The target is a GrlR family regulatory protein from Achromobacter, or possibly one domain of it. The site is a patch where two neighbouring stretches of strand and a hydrophobic residue from another strand meet proline-rich loops.

Target sequence: MLNGLWHLVFQVPGDHGGGAVVIDGGKALGGDAACTYIGKITEQDGEVSGELAIRYVNRAFPPLIPQLPNYTVVVIGRLDGKSLKLVGTLPGVPGAPEISITGTKHTDL

Starting antibody Fv: VH: EVQLVESGGGLVQPGGSLRLSCAASGFKVSYSTMSWVRQAPGKGLEWVASILLWLGIIDYADSVKGRFTISADTSKNTAYLQMNSLRAEDTAVYYCARTGFFGYAMDLWGQGTLVTVSS VL: DIQMTQSPSSLSASVGDRVTITCRASQDIDYELAWYQQKPGKAPKLLIYSASILQSGVPSRFSGSGSGTDFTLTISSLQPEDFATYYCQQYYSNPKTFGQGTKVEIK

Here is the predicted structure of the unmutated complex.
Amino acid sequence: MLNGLWHLVFQVPGDHGGGAVVIDGGKALGGDAACTYIGKITEQDGEVSGELAIRYVNRAFPPLIPQLPNYTVVVIGRLDGKSLKLVGTLPGVPGAPEISITGTKHTDL
Amino acid sequence: EVQLVESGGGLVQPGGSLRLSCAASGFKVSYSTMSWVRQAPGKGLEWVASILLWLGIIDYADSVKGRFTISADTSKNTAYLQMNSLRAEDTAVYYCARTGFFGYAMDLWGQGTLVTVSS
Amino acid sequence: DIQMTQSPSSLSASVGDRVTITCRASQDIDYELAWYQQKPGKAPKLLIYSASILQSGVPSRFSGSGSGTDFTLTISSLQPEDFATYYCQQYYSNPKTFGQGTKVEIK
Repeated sequence: MLNGLWHLVFQVPGDHGGGAVVIDGGKALGGDAACTYIGKITEQDGEVSGELAIRYVNRAFPPLIPQLPNYTVVVIGRLDGKSLKLVGTLPGVPGAPEISITGTKHTDL
Repeated sequence: EVQLVESGGGLVQPGGSLRLSCAASGFKVSYSTMSWVRQAPGKGLEWVASILLWLGIIDYADSVKGRFTISADTSKNTAYLQMNSLRAEDTAVYYCARTGFFGYAMDLWGQGTLVTVSS
Repeated sequence: DIQMTQSPSSLSASVGDRVTITCRASQDIDYELAWYQQKPGKAPKLLIYSASILQSGVPSRFSGSGSGTDFTLTISSLQPEDFATYYCQQYYSNPKTFGQGTKVEIK
């Protein structure tokens, strides 16, 4: 079930980051030390798709991607039990890598 | 595992040229900031140049502008420093370092390559 | 350019001592400050970034503090492997600049 509190790991080859998100009825709200994540993530038959706006809001910390404080990430992938495996892309940012996103559910809602 | 290996150092006369290479494995140079940092004998660290290829950002220290060129080749996963019009004060160990895609500081360094500029 | 001034330039300490090294920036750099350790004949190693965040794999006896212009690296209980030279480095603006270094020696 997609609803819940999720711990997220973001990866590219040789580097990683992290955050958390609550998904409830297709709404996604979350963040990390510096940025908020706001958007929609939905599931049908184990297939997950969504879109998050990433906004740099806590100036005490550098943004998750140092050169790119504000952007949209589009995600696609799969839900398997309490596990998410997604690929994120950054539309409108030429040359940006695909980002591997893995999620572990810590709490149901 | 992530790794950087520099090569291309050596002895060169003033006014000469050298090309340094920094081969990367375990990560992509195209998504990292690749930097060259030098250390003259018995001295501290001096930043020389950086490249962040996917955003097209290149910067140089004033002391090397117009003489040095940083570049990267994504097919070889290698960063380069072309050093022209070398001077005695360019004598140093040259380190390659990276700042990761999610990183803020130089978290991976090579072991360095010595450049000696001497008559 | 942003100048980074470390103090002291060198110090002598015994194993088990608390060691404090300071770094001052010539202008406000928020928290965009890293600390590196360098042993003779070796490349620098990142210890701390964002002034206070410990790099993965670095022992917890290392800590950093400060923001703005004044920063401190602390080693809570000095170990034999900690005898090295320490550099601060700002990454707030180009050119990136390092402090002059602080050599920590055995008393």

Numbering is sequential along each chain. Every structure and outcome here is computed, and none is measured at the bench.

At the start, heavy-chain Phe101 and Phe102 in CDR-H3 lie against the target's Val12 and Ile65, flanked by CDR-H1 and CDR-H2, while the light chain meets the target loop around Phe61. Each step alters the parent, meaning the best design so far, and is compared with it.

Does heavy-chain G103S help or hurt predicted binding? It hurts. Gly103 only grazes the target's Asp15 and Pro66, yet with serine the antibody cannot be placed reliably. This part of CDR-H3 may need glycine's small size or backbone freedom.

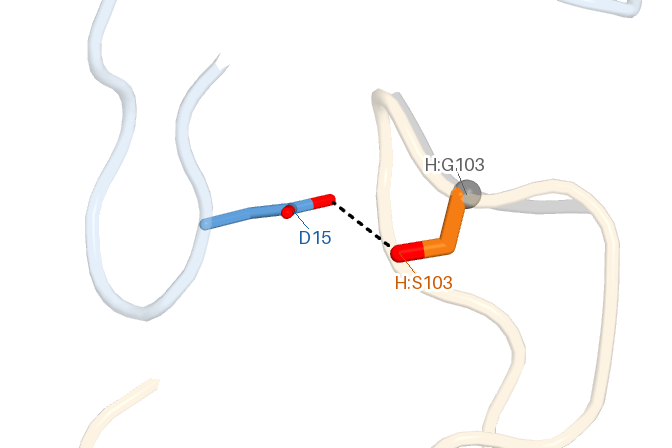
Heavy-chain G103S is shown near target Asp15, with the old residue gray, the new one orange and the target blue. These views use one predicted model apiece and draw its polar contacts as dashes; some don't hold up in repeat predictions, and the text doesn't count them.

Is the heavy-chain Y31D variant predicted to out-bind the parent? No, it falls far short. Tyr31 in CDR-H1 rests on the target's Pro97, and the aspartate variant has no dependable pose. Aromatic rings pair well with proline, and a short, charged side chain is probably a poor substitute.

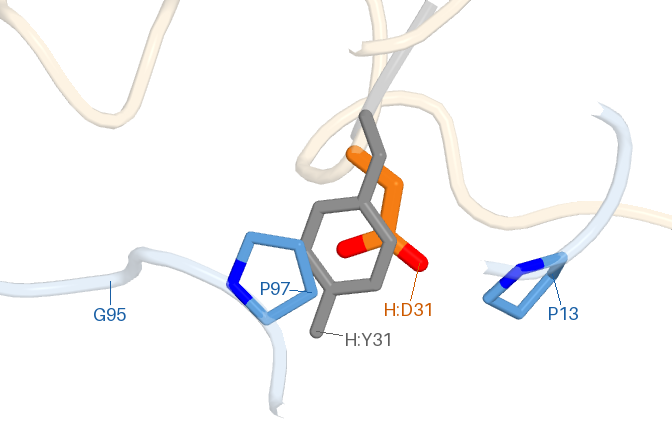
Heavy-chain Y31D is shown with target Pro13, Gly95 and Pro97.

If the heavy-chain F101Y variant were made, would it lose grip on the target? Yes, its grip is expected to loosen greatly. Phe101 nestles among the target's Val12, Ile65, Pro97 and Ile99, while its backbone hydrogen-bonds to Asp15. Tyrosine's placement is uncertain, but burying a hydroxyl among such nonpolar neighbours would plausibly be costly.

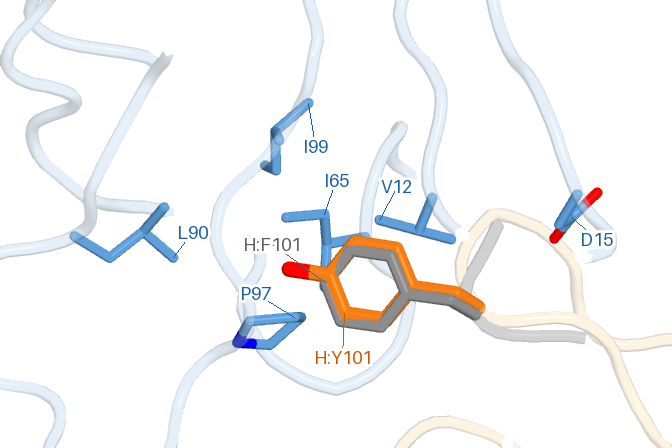
Heavy-chain F101Y is shown with target Val12, Asp15, Ile65, Pro97 and Ile99.

Does heavy-chain T33S help or hurt in the model? It hurts badly. Thr33 in CDR-H1 merely brushes the target's Gln67, yet removing its methyl group leaves the binding mode unresolved. So faint a contact does not explain the loss.

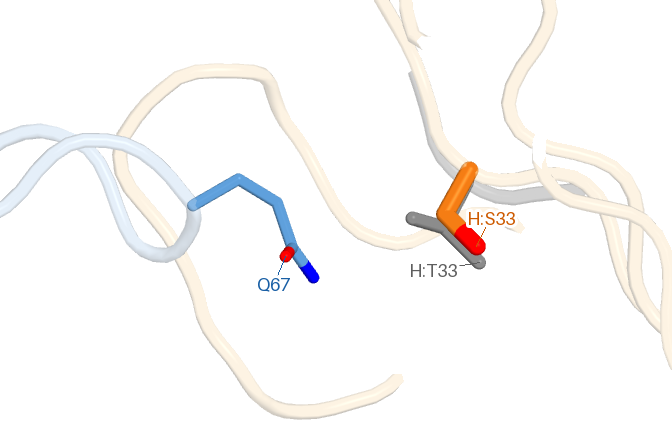
Heavy-chain T33S is shown beside target Gln67.

Can the heavy-chain F27E variant out-bind the parent? No, it is predicted to fall short. Phe27 has only glancing contact with the target's Pro13 and Gly14, and the variant finds no clear pose. The ring may support the fold of CDR-H1 in a way glutamate cannot.

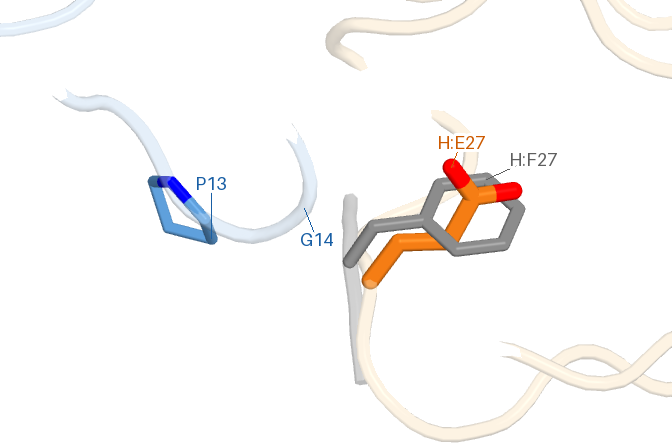
Heavy-chain F27E is shown with target Pro13 and Gly14.

Would a variant carrying heavy-chain W54Y and F102K lose grip? Yes, its modelled grip loosens sharply. Trp54 in CDR-H2 covers the target's Leu68, Val93, Gly95 and Ala96. Phe102 sits between the target's strands (Phe10 to Val12, Asp15 and His16) and its Leu64 and Ile65, with a backbone hydrogen bond to Asp15. No trustworthy pose remains, and the smaller ring, the charge in a largely nonpolar pocket, or both could be responsible.

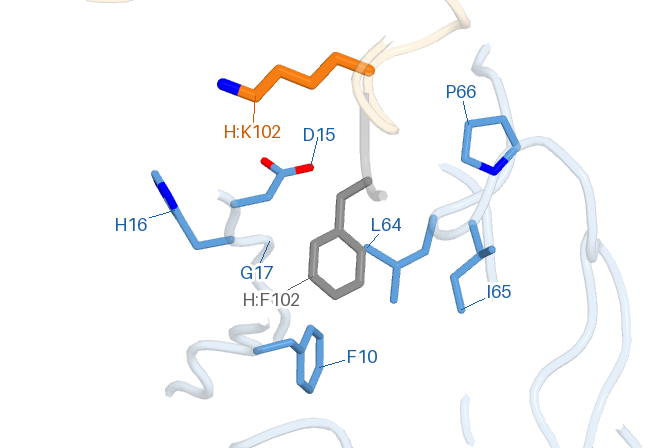
Heavy-chain F102K, laid onto the parent's pose, is shown with target Phe10, Asp15, His16, Leu64 and Ile65.

Does heavy-chain F102L, on its own, help or hurt? It hurts predicted binding severely. Leucine keeps the position nonpolar, but the seating against the target's Phe10, His16 and Leu64 gives way to an uncertain pose. The pocket apparently needs the size and flat shape of the ring too.

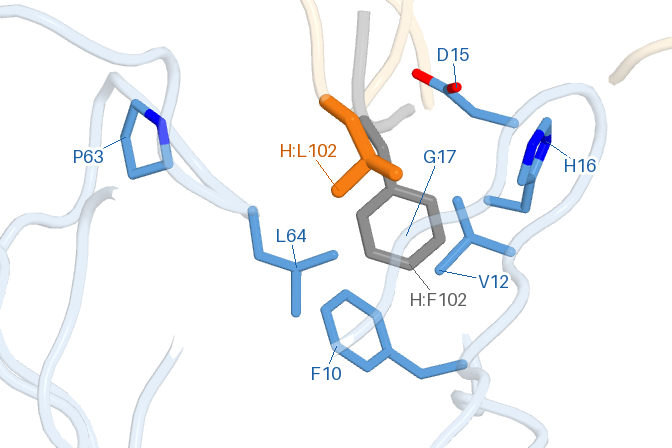
Heavy-chain F102L is shown with target Phe10, Val12, Asp15, His16 and Leu64.

Can heavy-chain I57K together with light-chain S52R out-bind the parent? Yes, the prediction says it can, and both replacements are carried forward. Neither original residue has a lasting contact with the target, nor does Lys57 at this stage, but Arg52 in CDR-L2 reaches the backbone of the target's Ala60 with a hydrogen bond. That bond could explain the gain, although neither replacement is tested alone.

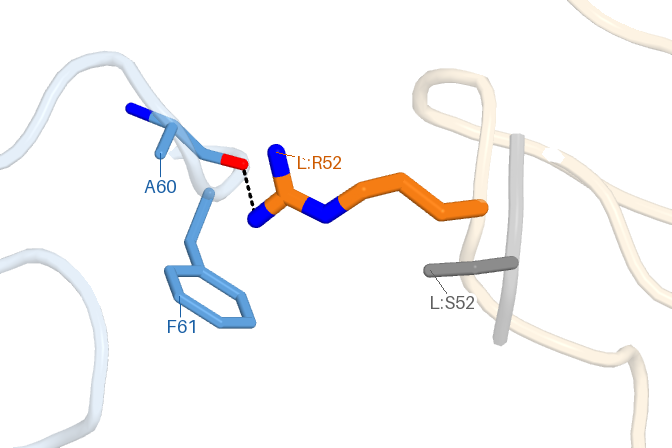
Light-chain S52R is shown with target Ala60 and Phe61.

If the heavy-chain G100H variant were made, would it lose grip? Yes, its computed grip is far looser. Gly100 in CDR-H3 skims the target's Asp15, and with histidine the complex is poorly defined. There may be too little room for a ring.

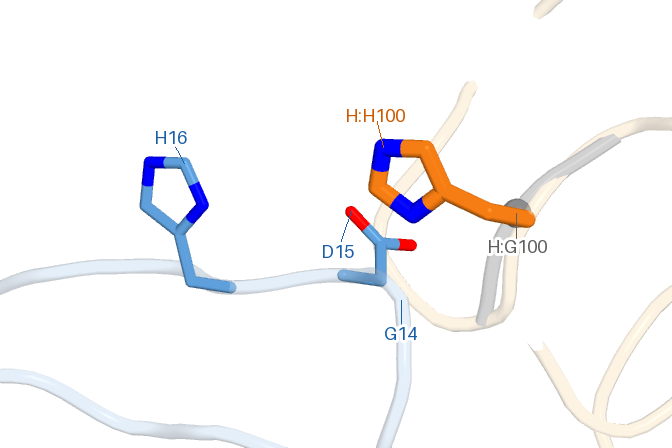
Heavy-chain G100H, laid onto the parent's pose, is shown with target Gly14, Asp15 and His16.

Does heavy-chain G100N help or hurt? It hurts predicted binding, though less than histidine does. Where glycine hardly meets the target, asparagine presses on Asp15 and hydrogen-bonds to it and to the Gly14 backbone. However, heavy-chain Arg98 loses its own bond to Gly14. Both replacements suggest that a side chain here disturbs the local fit, even when it adds contacts.

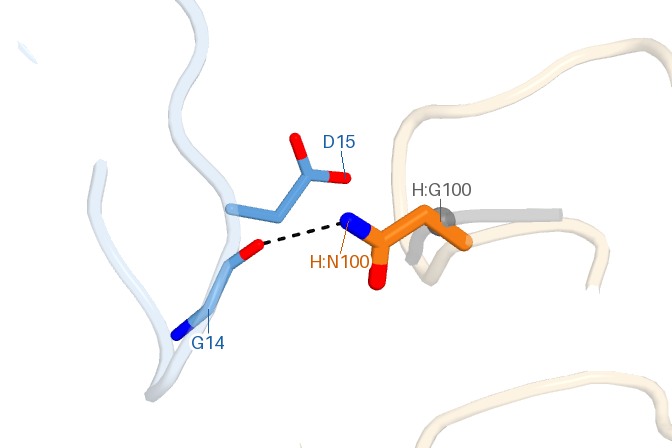
Heavy-chain G100N is shown with target Gly14 and Asp15.

Can the light-chain Y49H variant out-bind the parent? No, it ties in the model, so the parent stays. This framework tyrosine lightly touches the target's Pro62, whereas histidine makes no consistent contact. Heavy-chain Trp54 also leaves the target's Leu68, and light-chain Asp30 loses its salt bridge to the target's Arg59, apparently at little net cost.

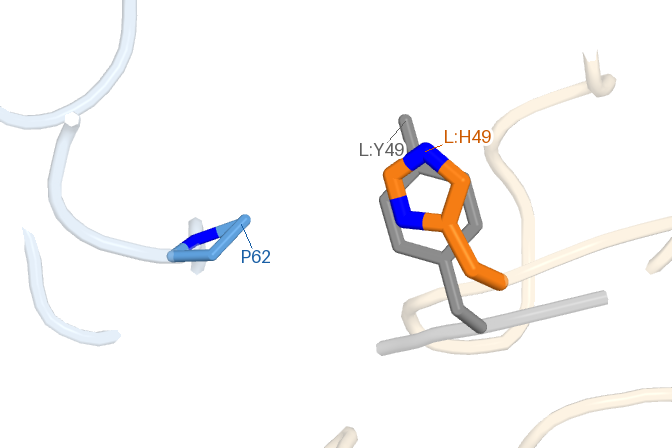
Light-chain Y49H is shown beside target Pro62.

Would heavy-chain L55S with F102N cost the antibody grip? Yes, a great deal of it, by prediction. In the parent, Leu55 leans on the target's Gln67 and Phe102 fills its pocket. With smaller, polar residues at both positions, no convincing pose emerges. Lost nonpolar packing is a likely cause, but the effects cannot be separated.

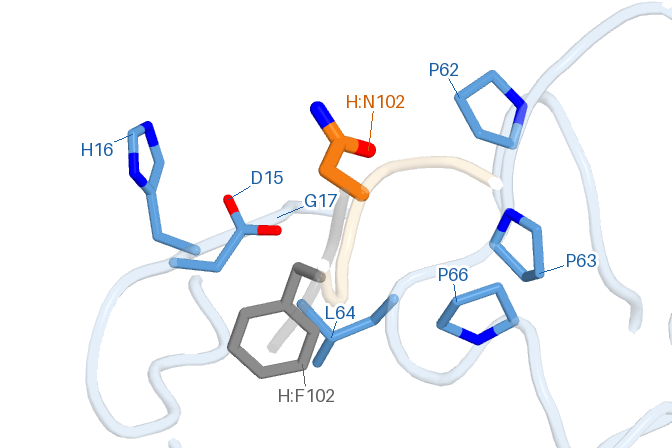
Heavy-chain F102N is shown with target Asp15, His16, Pro63, Leu64 and Pro66.

Does heavy-chain L52P help or hurt modelled binding? It hurts greatly. Leu52 also lies against the target's Gln67, and the proline variant cannot be positioned with confidence. Proline restricts the backbone and removes its amide hydrogen, so it may distort CDR-H2.

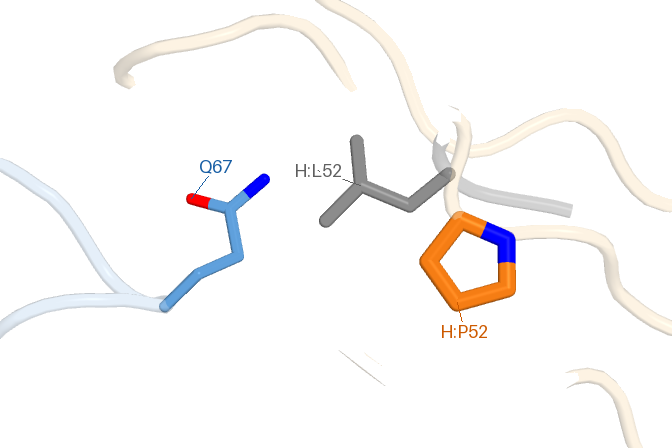
Heavy-chain L52P is shown beside target Gln67.

Can the heavy-chain W54I variant out-bind the parent? No, it is predicted to fall far short. Trp54 now spans the target's Ile65, Leu68, Val93, Gly95 and Ala96, and isoleucine leaves the pose in doubt. A compact, branched side chain presumably cannot bridge these two target loops as the broad indole does.

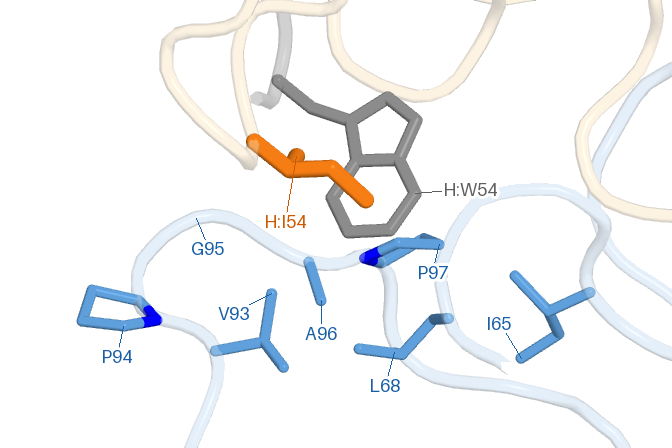
Heavy-chain W54I is shown with target Ile65, Leu68 and Val93 through Pro97.

If the heavy-chain Y104V variant were made, would it lose grip? No, its grip is expected to tighten greatly, and it becomes the parent. Valine in CDR-H3 rests on the target's Pro62 and Pro66, just as tyrosine does. Elsewhere, heavy-chain Gly26 regains the backbone hydrogen bond to the target's Gly14 seen in the starting design. The smaller residue may let the antibody settle more closely, though the local contacts alone do not explain so large a gain.

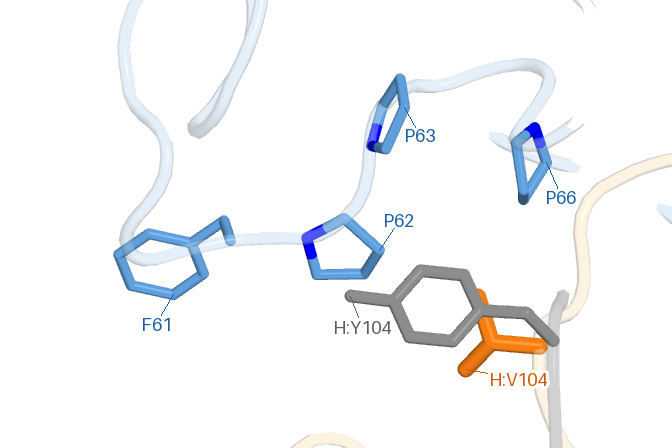
Heavy-chain Y104V is shown with target Phe61, Pro62, Pro63 and Pro66.

Does heavy-chain K28W help or hurt? It helps predicted binding, and it is kept. Lys28 in CDR-H1 scarcely reaches the target's Pro13, whereas tryptophan spreads over Val12, Pro13 and Pro97, a nonpolar patch that likely suits a large ring. Heavy-chain Tyr31 also gains a hydrogen bond to the target's Gly95 backbone and contact with Ala96, while heavy-chain Val2 meets the target's Gly14.

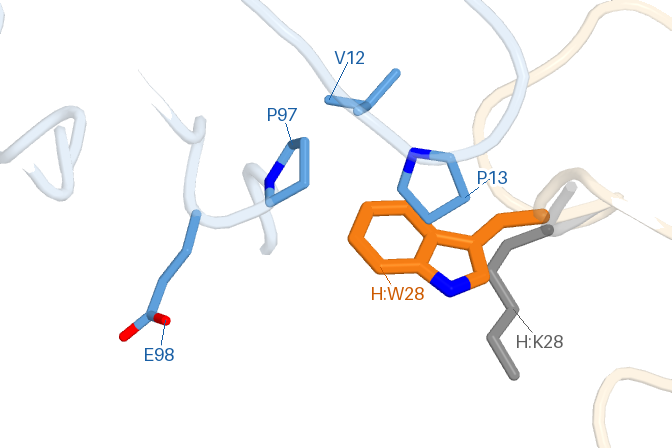
Heavy-chain K28W is shown with target Val12, Pro13, Pro97 and Glu98.

Can a variant with heavy-chain Y31F and F101V out-bind the parent? No, its computed binding falls far short. Phe31 stays on the target's Pro97 but loses Ala96 and, lacking a hydroxyl, the bond to Gly95. Val101 keeps the target's Val12 and the backbone bond to Asp15, but no longer reaches Ile65, Pro97 or Ile99. Heavy-chain Trp28 also slips off the target's Pro97, and heavy-chain Trp54 loses a bond to the target's Pro94 backbone. Both replacements shed contacts, so neither can take sole blame.

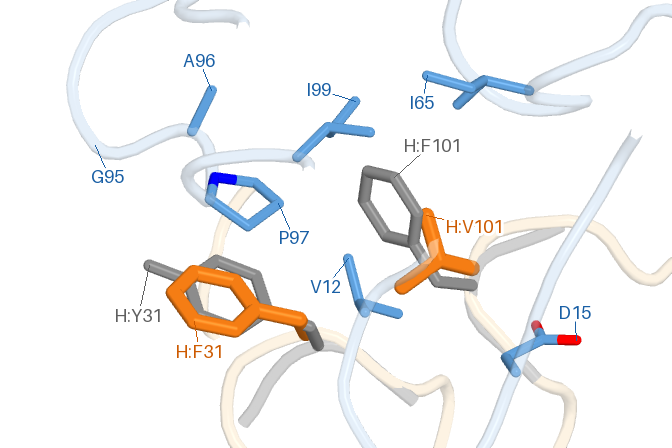
Heavy-chain Y31F and F101V are shown with target Val12, Asp15, Ile65, Gly95, Pro97 and Ile99.

The best design overall carries heavy-chain K28W, I57K and Y104V with light-chain S52R, and is predicted to bind far better than the start. In its confidently modelled interface, heavy-chain Lys57 now hydrogen-bonds to the target's Gln67.

Final sequence: VH: EVQLVESGGGLVQPGGSLRLSCAASGFWVSYSTMSWVRQAPGKGLEWVASILLWLGKIDYADSVKGRFTISADTSKNTAYLQMNSLRAEDTAVYYCARTGFFGVAMDLWGQGTLVTVSS VL: DIQMTQSPSSLSASVGDRVTITCRASQDIDYELAWYQQKPGKAPKLLIYSARILQSGVPSRFSGSGSGTDFTLTISSLQPEDFATYYCQQYYSNPKTFGQGTKVEIK

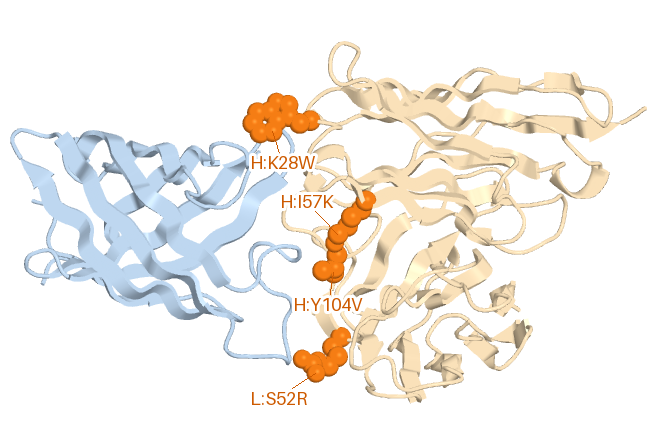
The whole final complex is shown with the target pale blue, the antibody pale orange and the replaced side chains as orange spheres.

So what does this target want from a binder? The predictions favor phenylalanine at heavy-chain positions 101 and 102, filling the space around the target's Val12 and Ile65 while their backbones bond to Asp15. Around that core they favor broad aromatic side chains on the target's loops: heavy-chain Trp28, Tyr31 and Trp54. At heavy-chain position 104, compact valine is preferred to tyrosine. At the rim, light-chain Arg52 and heavy-chain Lys57 are favored as a pair, offering long hydrogen-bond donors.

The predictions also favor keeping heavy-chain Gly100, Gly103, Phe27, Thr33 and Leu52, however modest their contacts look. They disfavor shrinking the core rings, giving those positions a hydroxyl or a charge, and adding bulk at the glycines on either side.